# Reading an antibody interface, swap by swap

Our target is a putative transcriptional regulator, or possibly one domain of it: MKKRASDSTGLGVLMVDVKQAAAMCNIGVSTVWKLVKNGKFPKPIAFTPKCVRWKRSDIVEWVKTLSTNDTSAA

Our starting binder is an antibody Fv: VH: EVQLQQSGPELVQPGASVKISCKTSGYNFDRGLIHWVKQSHGKSLEWIGGILIELDEKSYKQSFKDKATLTVDKSSSTAYMELNSLTSEDSAVYYCATILYRYWGQGTLVTVSA VL: DILLTQSPAILSVSPGERVSFSCRASQSVDFILHWFQQRINGSPRLLIEYATELNSGIPSRFSGSGSGTDFTLTINSVESEDIADYYCQQTYSGTPTFGSGTKLEIK

This is the structural model for those sequences.
């Protein structure tokens, strides 16, 4: 299931599916799942077993943490 | 601070190869994704490819698949791009970039003499 | 490949004026469109990511808008240091592409 949360207030997209998350990071969908499995990507939110999403802000923040010098791998 | 230091300019003959280095510091290289970008004189930027170091996953723009080879040396935190069979159309400035294009090298000028 | 068409090729404005740069994609890139500045002899500098998000350290006079196929970069009061080439980039597809660029000149 690939439904996104609707923002009826016009505040923009707050939740992203795996295709959008992959595109935001310039990597493939299978790569996202590999990184999730290895604990190297933000944890998704499972609305149902078949409907998995990320906060858009968590993806952006995760990218910013990659610039951390001492690699406290999160 | 994150820094990317590229190797110096290259003047080469047609048919030769060149290997450009991109030495990084100030972040966790092993978790990085390094992009390579071409800019011909007076023209726009063109993505060549990238390497996700943690998984050793490489991707290339189709037109560069037989032209460019991306490698890394984790022990020196250095990424490399080799360009083969050079022609005058390969004369350009080549950049490396990381952390989704937030940090860029200074560029490496490659000039292929006709 | 997704073609990004930037218009016009050259913008010439006076200091303090508001200026807008247009980027149109050949197909939807959702919100995954970024803007870069490149000063003469410089490397590209990320200004706006994901259509609207200002990168750290970028002056607030820069802003971005749009989604889908039509995107705009705006400088609300141009300064002399803004003389540069400006590029849009999409990373929505597996092959990132850049627009042809718009040169900003200050009268």
């Amino acid at each position: 299931m690939k439904k996104r949360a609707s923002d009826s207030t016009g505040l923009g997209v707050l939740m992203v599916d795996v295709k959008q998350a992959a595109a935001m990071c310039n990597i493939g969908v299978s790569t996202v799942w590999k990184l999730v499995k290895n604990g190297k990507f933000p944890k998704p939110i499972a609305f149902t077993p078949k409907c998995v999403r990320w906060k858009r802000s968590d993806i952006v923040e995760w990218v910013k943490t990659l610039s951390t010098n001492d690699t406290s791998a999160a | 601070e994150v820094q990317l230091q590229q190797s110096g300019p290259e003047l080469v003959q047609p048919g030769a190869s060149v290997k450009i280095s991109c030495k990084t510091s100030g972040y966790n290289f092993d978790r990085g994704l390094i992009h390579w970008v071409k800019q011909s004189h007076g023209k726009s930027l063109e993505w060549i490819g990238g390497i996700l170091i943690e998984l050793d996953e490489k991707s290339y723009k189709q037109s560069f698949k037989d032209k460019a080879t991306l490698t890394v040396d984790k022990s020196s935190s250095t990424a490399y791009m080799e360009l083969n069979s050079l022609t005058s159309e390969d004369s350009a400035v080549y950049y490396c970039a990381t952390i989704l294009y937030r940090y860029w090298g200074q560029g490496t000028l490659v000039t292929v003499s006709a | 490949d997704i073609l990004l068409t930037q218009s016009p090729a050259i913008l010439s404005v006076s200091p303090g004026e508001r200026v807008s740069f247009s980027c149109r994609a050949s197909q939807s890139v959702d919100f995954i469109l970024h803007w870069f500045q490149q000063r003469i002899n410089g490397s590209p500098r990320l200004l706006i990511e994901y259509a609207t998000e200002l990168n750290s350290g970028i002056p607030s006079r820069f802003s971005g808008s749009g989604s889908g196929t039509d995107f705009t970069l705006t400088i609300n009061s141009v300064e002399s240091e803004d003389i540069a080439d400006y590029y849009c980039q999409q990373t929505y597809s597996g092959t990132p592409t850049f627009g042809s660029g718009t040169k900003l000149e200050i009268k």

Binder residues carry a VH or VL label, and numbering runs sequentially along each chain. On the target, the site takes in helical residues such as M24, K34, L35, R56 and V63, and loop residues such as N26, K40 and S67.

Every structure here is computed, and each verdict on binding is a prediction from that model, not a measurement. We compare each candidate with the best design so far, the reference.

## VH L55Q

We begin in CDR-H2, where VH L55 rests against target K34 and L35. The swap is predicted to impair binding. Glutamine only grazes L35, so a polar amide probably suits this greasy patch less well.

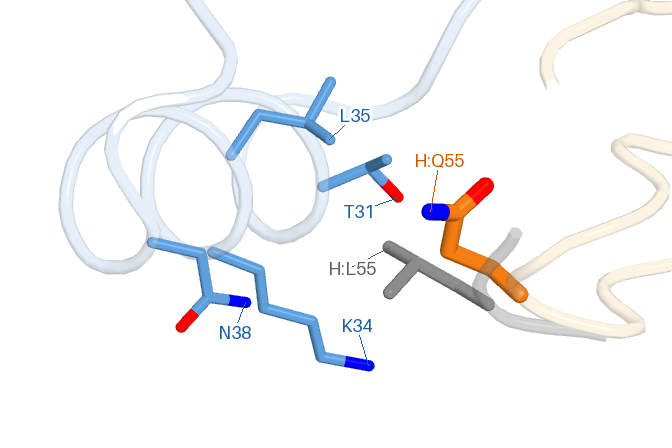
VH L55Q beside target K34 and L35, with the old side chain gray, the new one orange and the target blue. These views use one predicted model apiece and draw its polar contacts as dashes; only those that persist from model to model count as bonds in the text.

## VH R102S + VH Y103W

In CDR-H3, VH R102 skims target V63 and K64, and VH Y103 skims S67. The pair gives a predicted loss. Serine finds no lasting contact and tryptophan still only brushes S67; such faint contacts explain little.

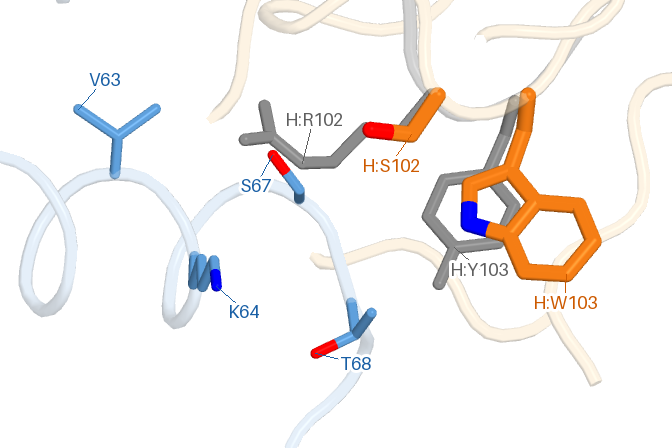
VH R102S + VH Y103W near target V63, K64 and S67.

## VH R31L + VH R102Y

VH R31, in CDR-H1, leans on target L66, while VH R102 lightly meets V63 and K64. Together the swaps are predicted to impair binding. Tyrosine does settle against V63 and K64, but leucine hardly reaches K40 or L66. Perhaps arginine's length matters at VH 31.

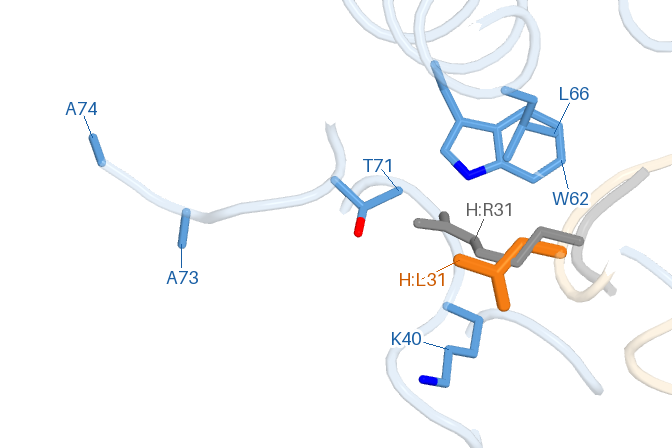
VH R31L near target K40, W62 and L66.

## VH Y27N

Also in CDR-H1, VH Y27 lies against target S67. With asparagine, predicted binding is essentially unchanged, so we keep the reference. The smaller residue only brushes target L66 through N69, suggesting that the ring is dispensable in this design.

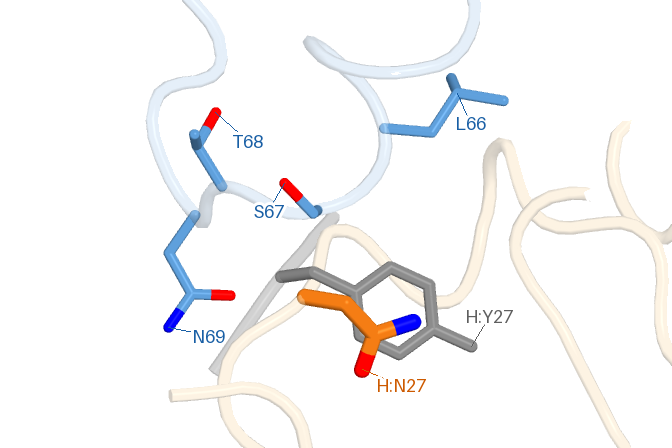
VH Y27N alongside target L66 through N69.

## VL Y50F + VL Y92D

VL Y50, in CDR-L2, covers target M24 and V60 and hydrogen-bonds to the M24 backbone and, through its own backbone, to R56. VL Y92, in CDR-L3, grazes K19 and A23. We get a predicted loss, with no reliable placement of the binder. Phenylalanine lacks the hydrogen-bonding hydroxyl, a plausible cause, though the new aspartate could also matter.

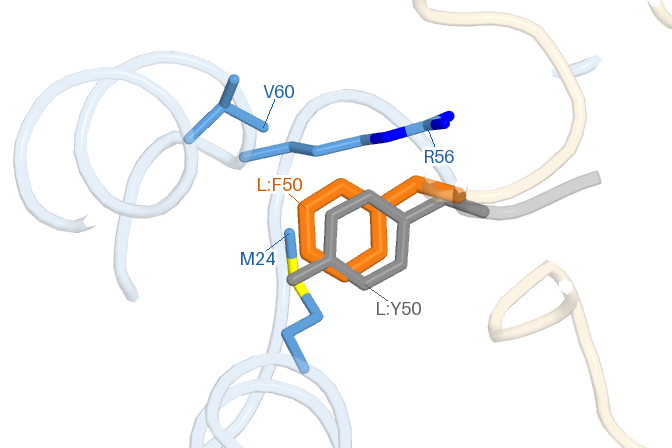
VL Y50F by target M24, R56 and V60.

## VH E54V + VH Y101G

VH E54, in CDR-H2, sits against target K40, and VH Y101, in CDR-H3, hydrogen-bonds to N26. Predicted binding stays about level, and the reference stands. Valine grazes L35 and K40, and glycine holds no steady contact. New contacts, from VH Y27 to target L66 and VH L52 to L35, may compensate.

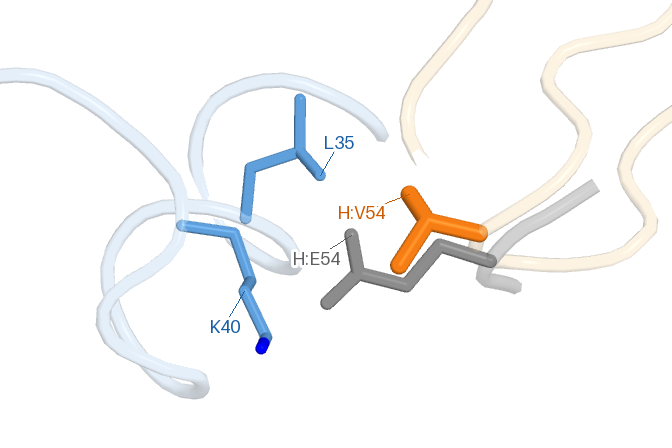
VH E54V near target L35 and K40.

## VH G26R + VH I99Y

VH G26, in CDR-H1, skims target S67 through N69, while VH I99, in CDR-H3, nestles against L66 and S67. This candidate is predicted to impair binding severely. The model cannot place it confidently. Both swaps add bulk, so crowding is possible, but we cannot say where.

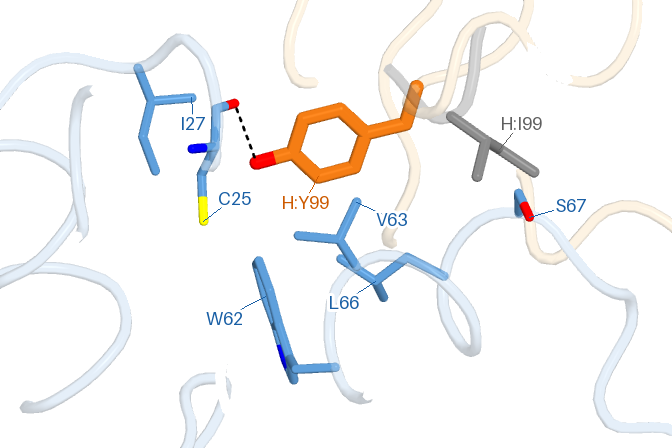
VH I99Y among target W62, V63, L66 and S67.

## VH L100F

Next door, VH L100 tucks against target C25 and V63. This single swap brings a large predicted loss and leaves the binding orientation uncertain. The likely reading is that the space cannot take a rigid aromatic ring.

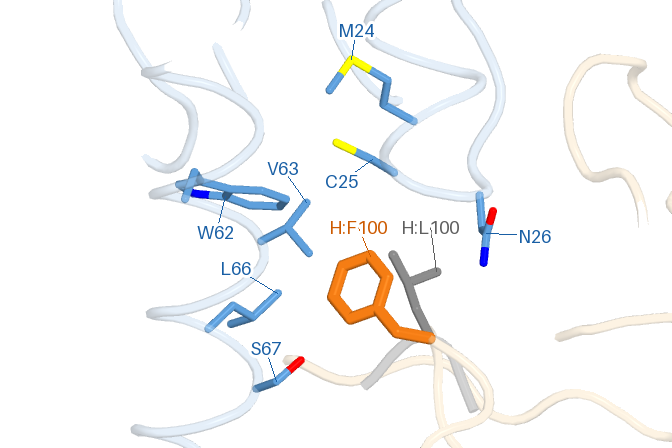
VH L100F near target C25 and V63.

## VH R102H

We return to VH R102 and its glancing contact with target V63 and K64. Histidine makes little predicted difference and is not adopted. It just brushes V63, so it apparently trades one marginal contact for another.

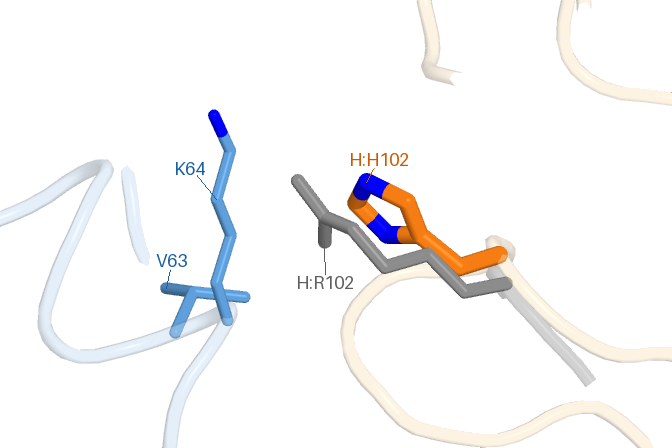
VH R102H near target V63 and K64.

## VH E54Y + VL Y50R

VH E54 meets target K40, and VL Y50 engages M24, R56 and V60. The result is a large predicted loss, without a trustworthy complex. Arginine would replace a ring on nonpolar surface with a positive charge near R56. That could be costly, although the VH swap may contribute.

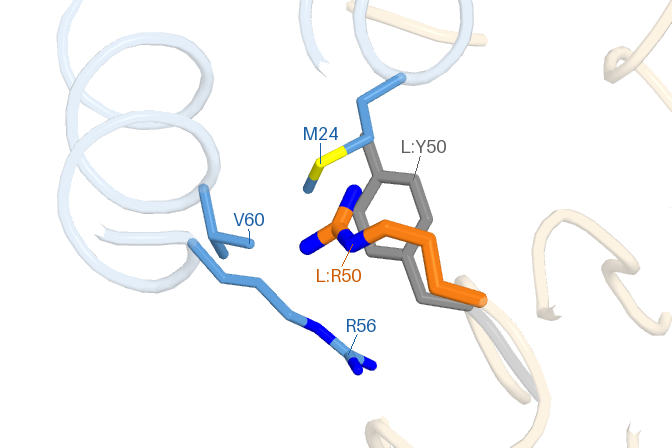
VL Y50R, with the variant laid onto the earlier design's pose, near target M24, R56 and V60.

## VH L100N + VL T91I

VH L100 contacts target C25 and V63, and VL T91, in CDR-L3, contacts N26. This pair is predicted to improve binding and becomes the reference. Asparagine keeps V63, while isoleucine reaches both M24 and N26. Nearby, VH I99 gains V63, and VH G26 forms a backbone hydrogen bond with N69. A compact residue beside a greasier one may fit better, but neither swap earns the credit alone.

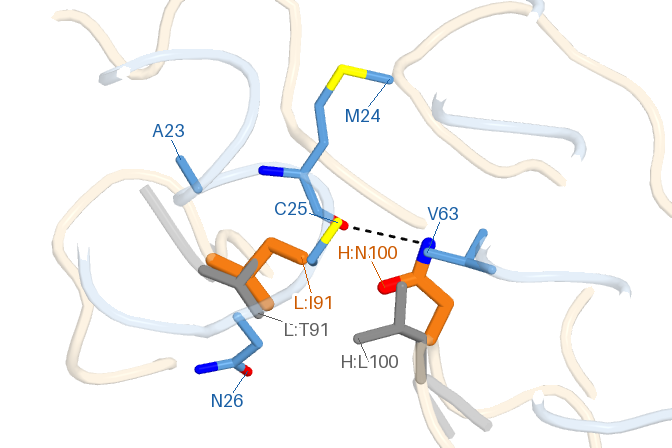
VH L100N + VL T91I around target M24, C25, N26 and V63.

## VH R31V + VH E54K

In this reference, VH R31 sits near the like charge of target K40, while VH E54 forms a salt bridge with that lysine. Swapping both yields a predicted loss. Valine contacts K40 and L66, but the new lysine only grazes N38. Losing the bridge may outweigh any relief from repulsion.

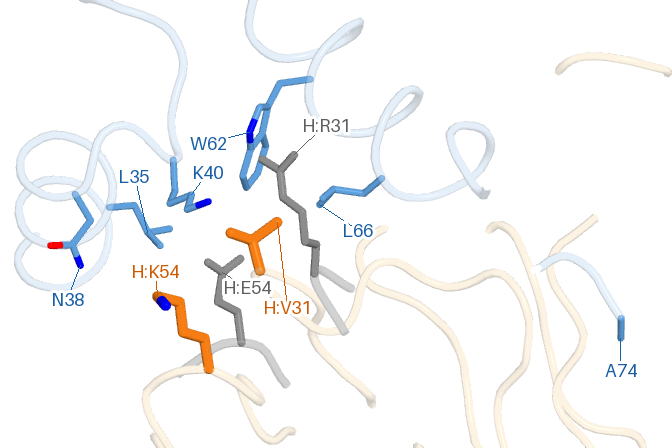
VH R31V + VH E54K around target N38, K40 and L66.

## VH L55F + VL Y92D

VH L55 still rests on target K34 and L35, and VL Y92 brushes A23. The combination is predicted to impair binding sharply. Phenylalanine extends to N38 and aspartate skims K19, but VH E57 loses its hydrogen bond to target T31. The ring may displace its neighbors, though we cannot clear the aspartate.

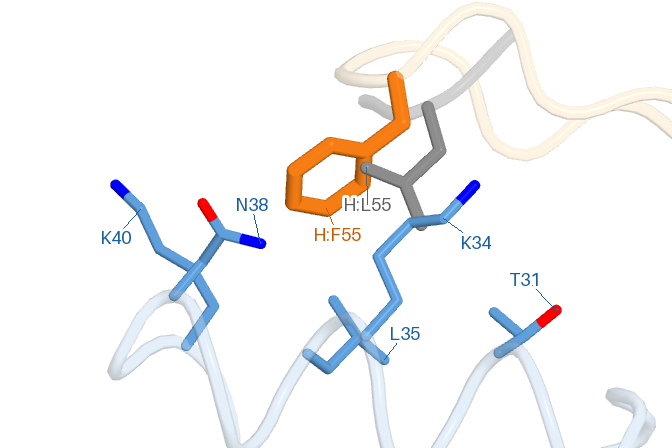
VH L55F by target T31, K34, L35 and N38.

## VH Y27D + VH R31L

VH Y27 now lies along target L66, S67 and T68, with VH R31 still close to K40. Here we see a predicted loss. Aspartate barely reaches N69, leucine grazes K40 and L66, and the VH G26 bond to N69 disappears. CDR-H1 seems to loosen its hold.

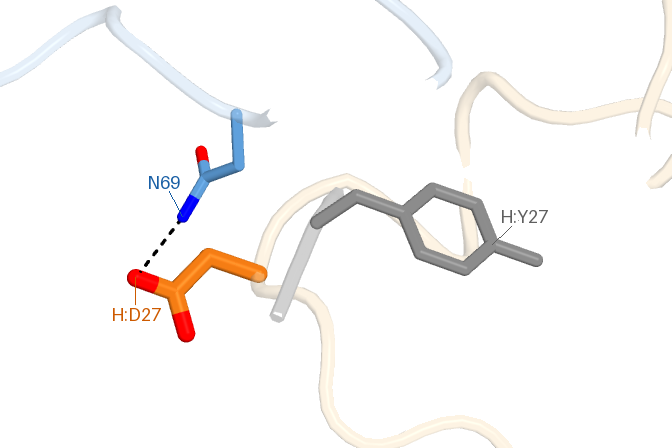
VH Y27D near target N69, with the old binder laid onto the new pose.

## VH R102H + VL D30E

VH R102 is near the like charge of target K64, and VL D30, in CDR-L1, hydrogen-bonds to Q20. The swaps deliver a predicted gain, and both carry forward. Histidine lies against S67 and hydrogen-bonds to it, while glutamate retains Q20. Less repulsion may help, but histidine alone was neutral earlier, so the glutamate or the changed background probably matters too.

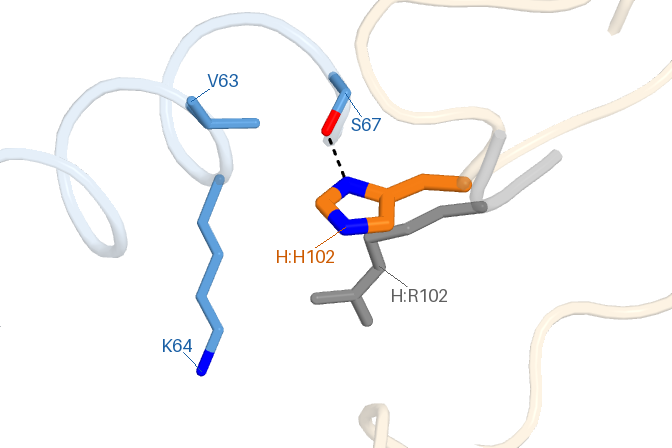
VH R102H near target V63, K64 and S67.

## VL P96Y

In CDR-L3, VL P96 sits against target N26. Tyrosine causes a large predicted loss. It still meets N26, and VH H35 gains a hydrogen bond there, but VH N100 loses the one it now makes to the M24 backbone. Extra bulk, or losing proline's rigidity, may disturb this region.

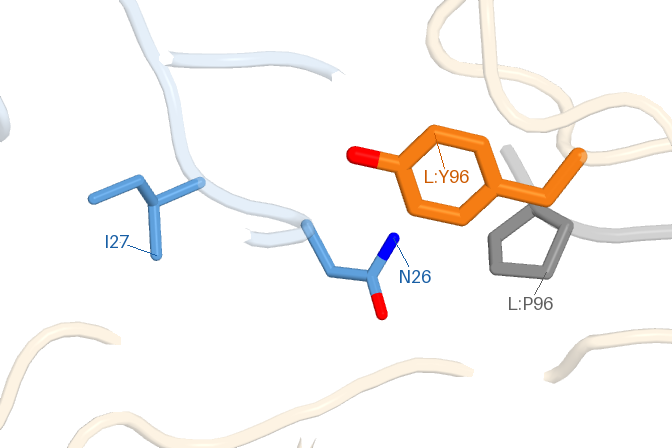
VL P96Y beside target N26 and I27.

## VH G26L

VH G26 only skims target T68 and N69. Leucine is predicted to improve binding, giving us a new reference. It settles on S67, while VH Y27 shifts to N69 and forms a backbone hydrogen bond with T68, and the VH E1 backbone bonds to N69. These gains apparently outweigh lost contacts, including the VH Y101 bond to N26.

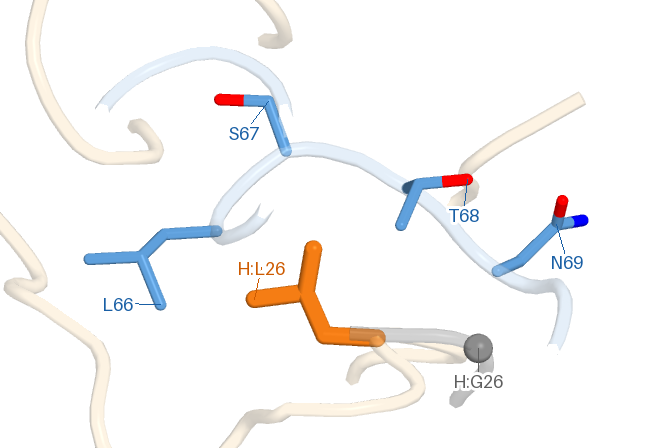
VH G26L alongside target L66 through N69.

## The resulting design

That candidate is our best overall. It carries VH G26L + VH L100N + VH R102H + VL D30E + VL T91I, with a confidently modeled interface and a large predicted gain over the start.

Its sequence is: VH: EVQLQQSGPELVQPGASVKISCKTSLYNFDRGLIHWVKQSHGKSLEWIGGILIELDEKSYKQSFKDKATLTVDKSSSTAYMELNSLTSEDSAVYYCATINYHYWGQGTLVTVSA VL: DILLTQSPAILSVSPGERVSFSCRASQSVEFILHWFQQRINGSPRLLIEYATELNSGIPSRFSGSGSGTDFTLTINSVESEDIADYYCQQIYSGTPTFGSGTKLEIK

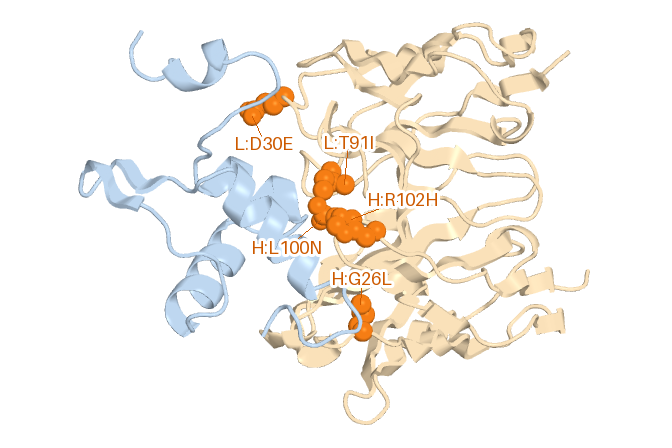
The whole final complex, with the target pale blue, the binder pale orange and side chains that differ from the start as orange spheres.

## What this target wants

Around target M24, N26 and V63, the predictions favor a close fit: isoleucines at VH 99 and VL 91, compact asparagine at VH 100, proline at VL 96, and tyrosine at VL 50, whose hydroxyl can reach the M24 backbone.

At target K34 and L35, they favor leucine at VH 55. Acidic residues at VH 57 and VL 53 stay paired with K34 and R56, though neither is varied here, and glutamate at VL 30 serves Q20. Along target S67 through N69, they favor leucine at VH 26 and, in the later background, histidine at VH 102, supported by backbone hydrogen bonds.

The clearest things to avoid, by these predictions, are aromatic rings at VH 100 and VL 96 and glutamine at VH 55. Replacing VL Y50 or VH R31 also looks risky, although that evidence comes only from paired swaps.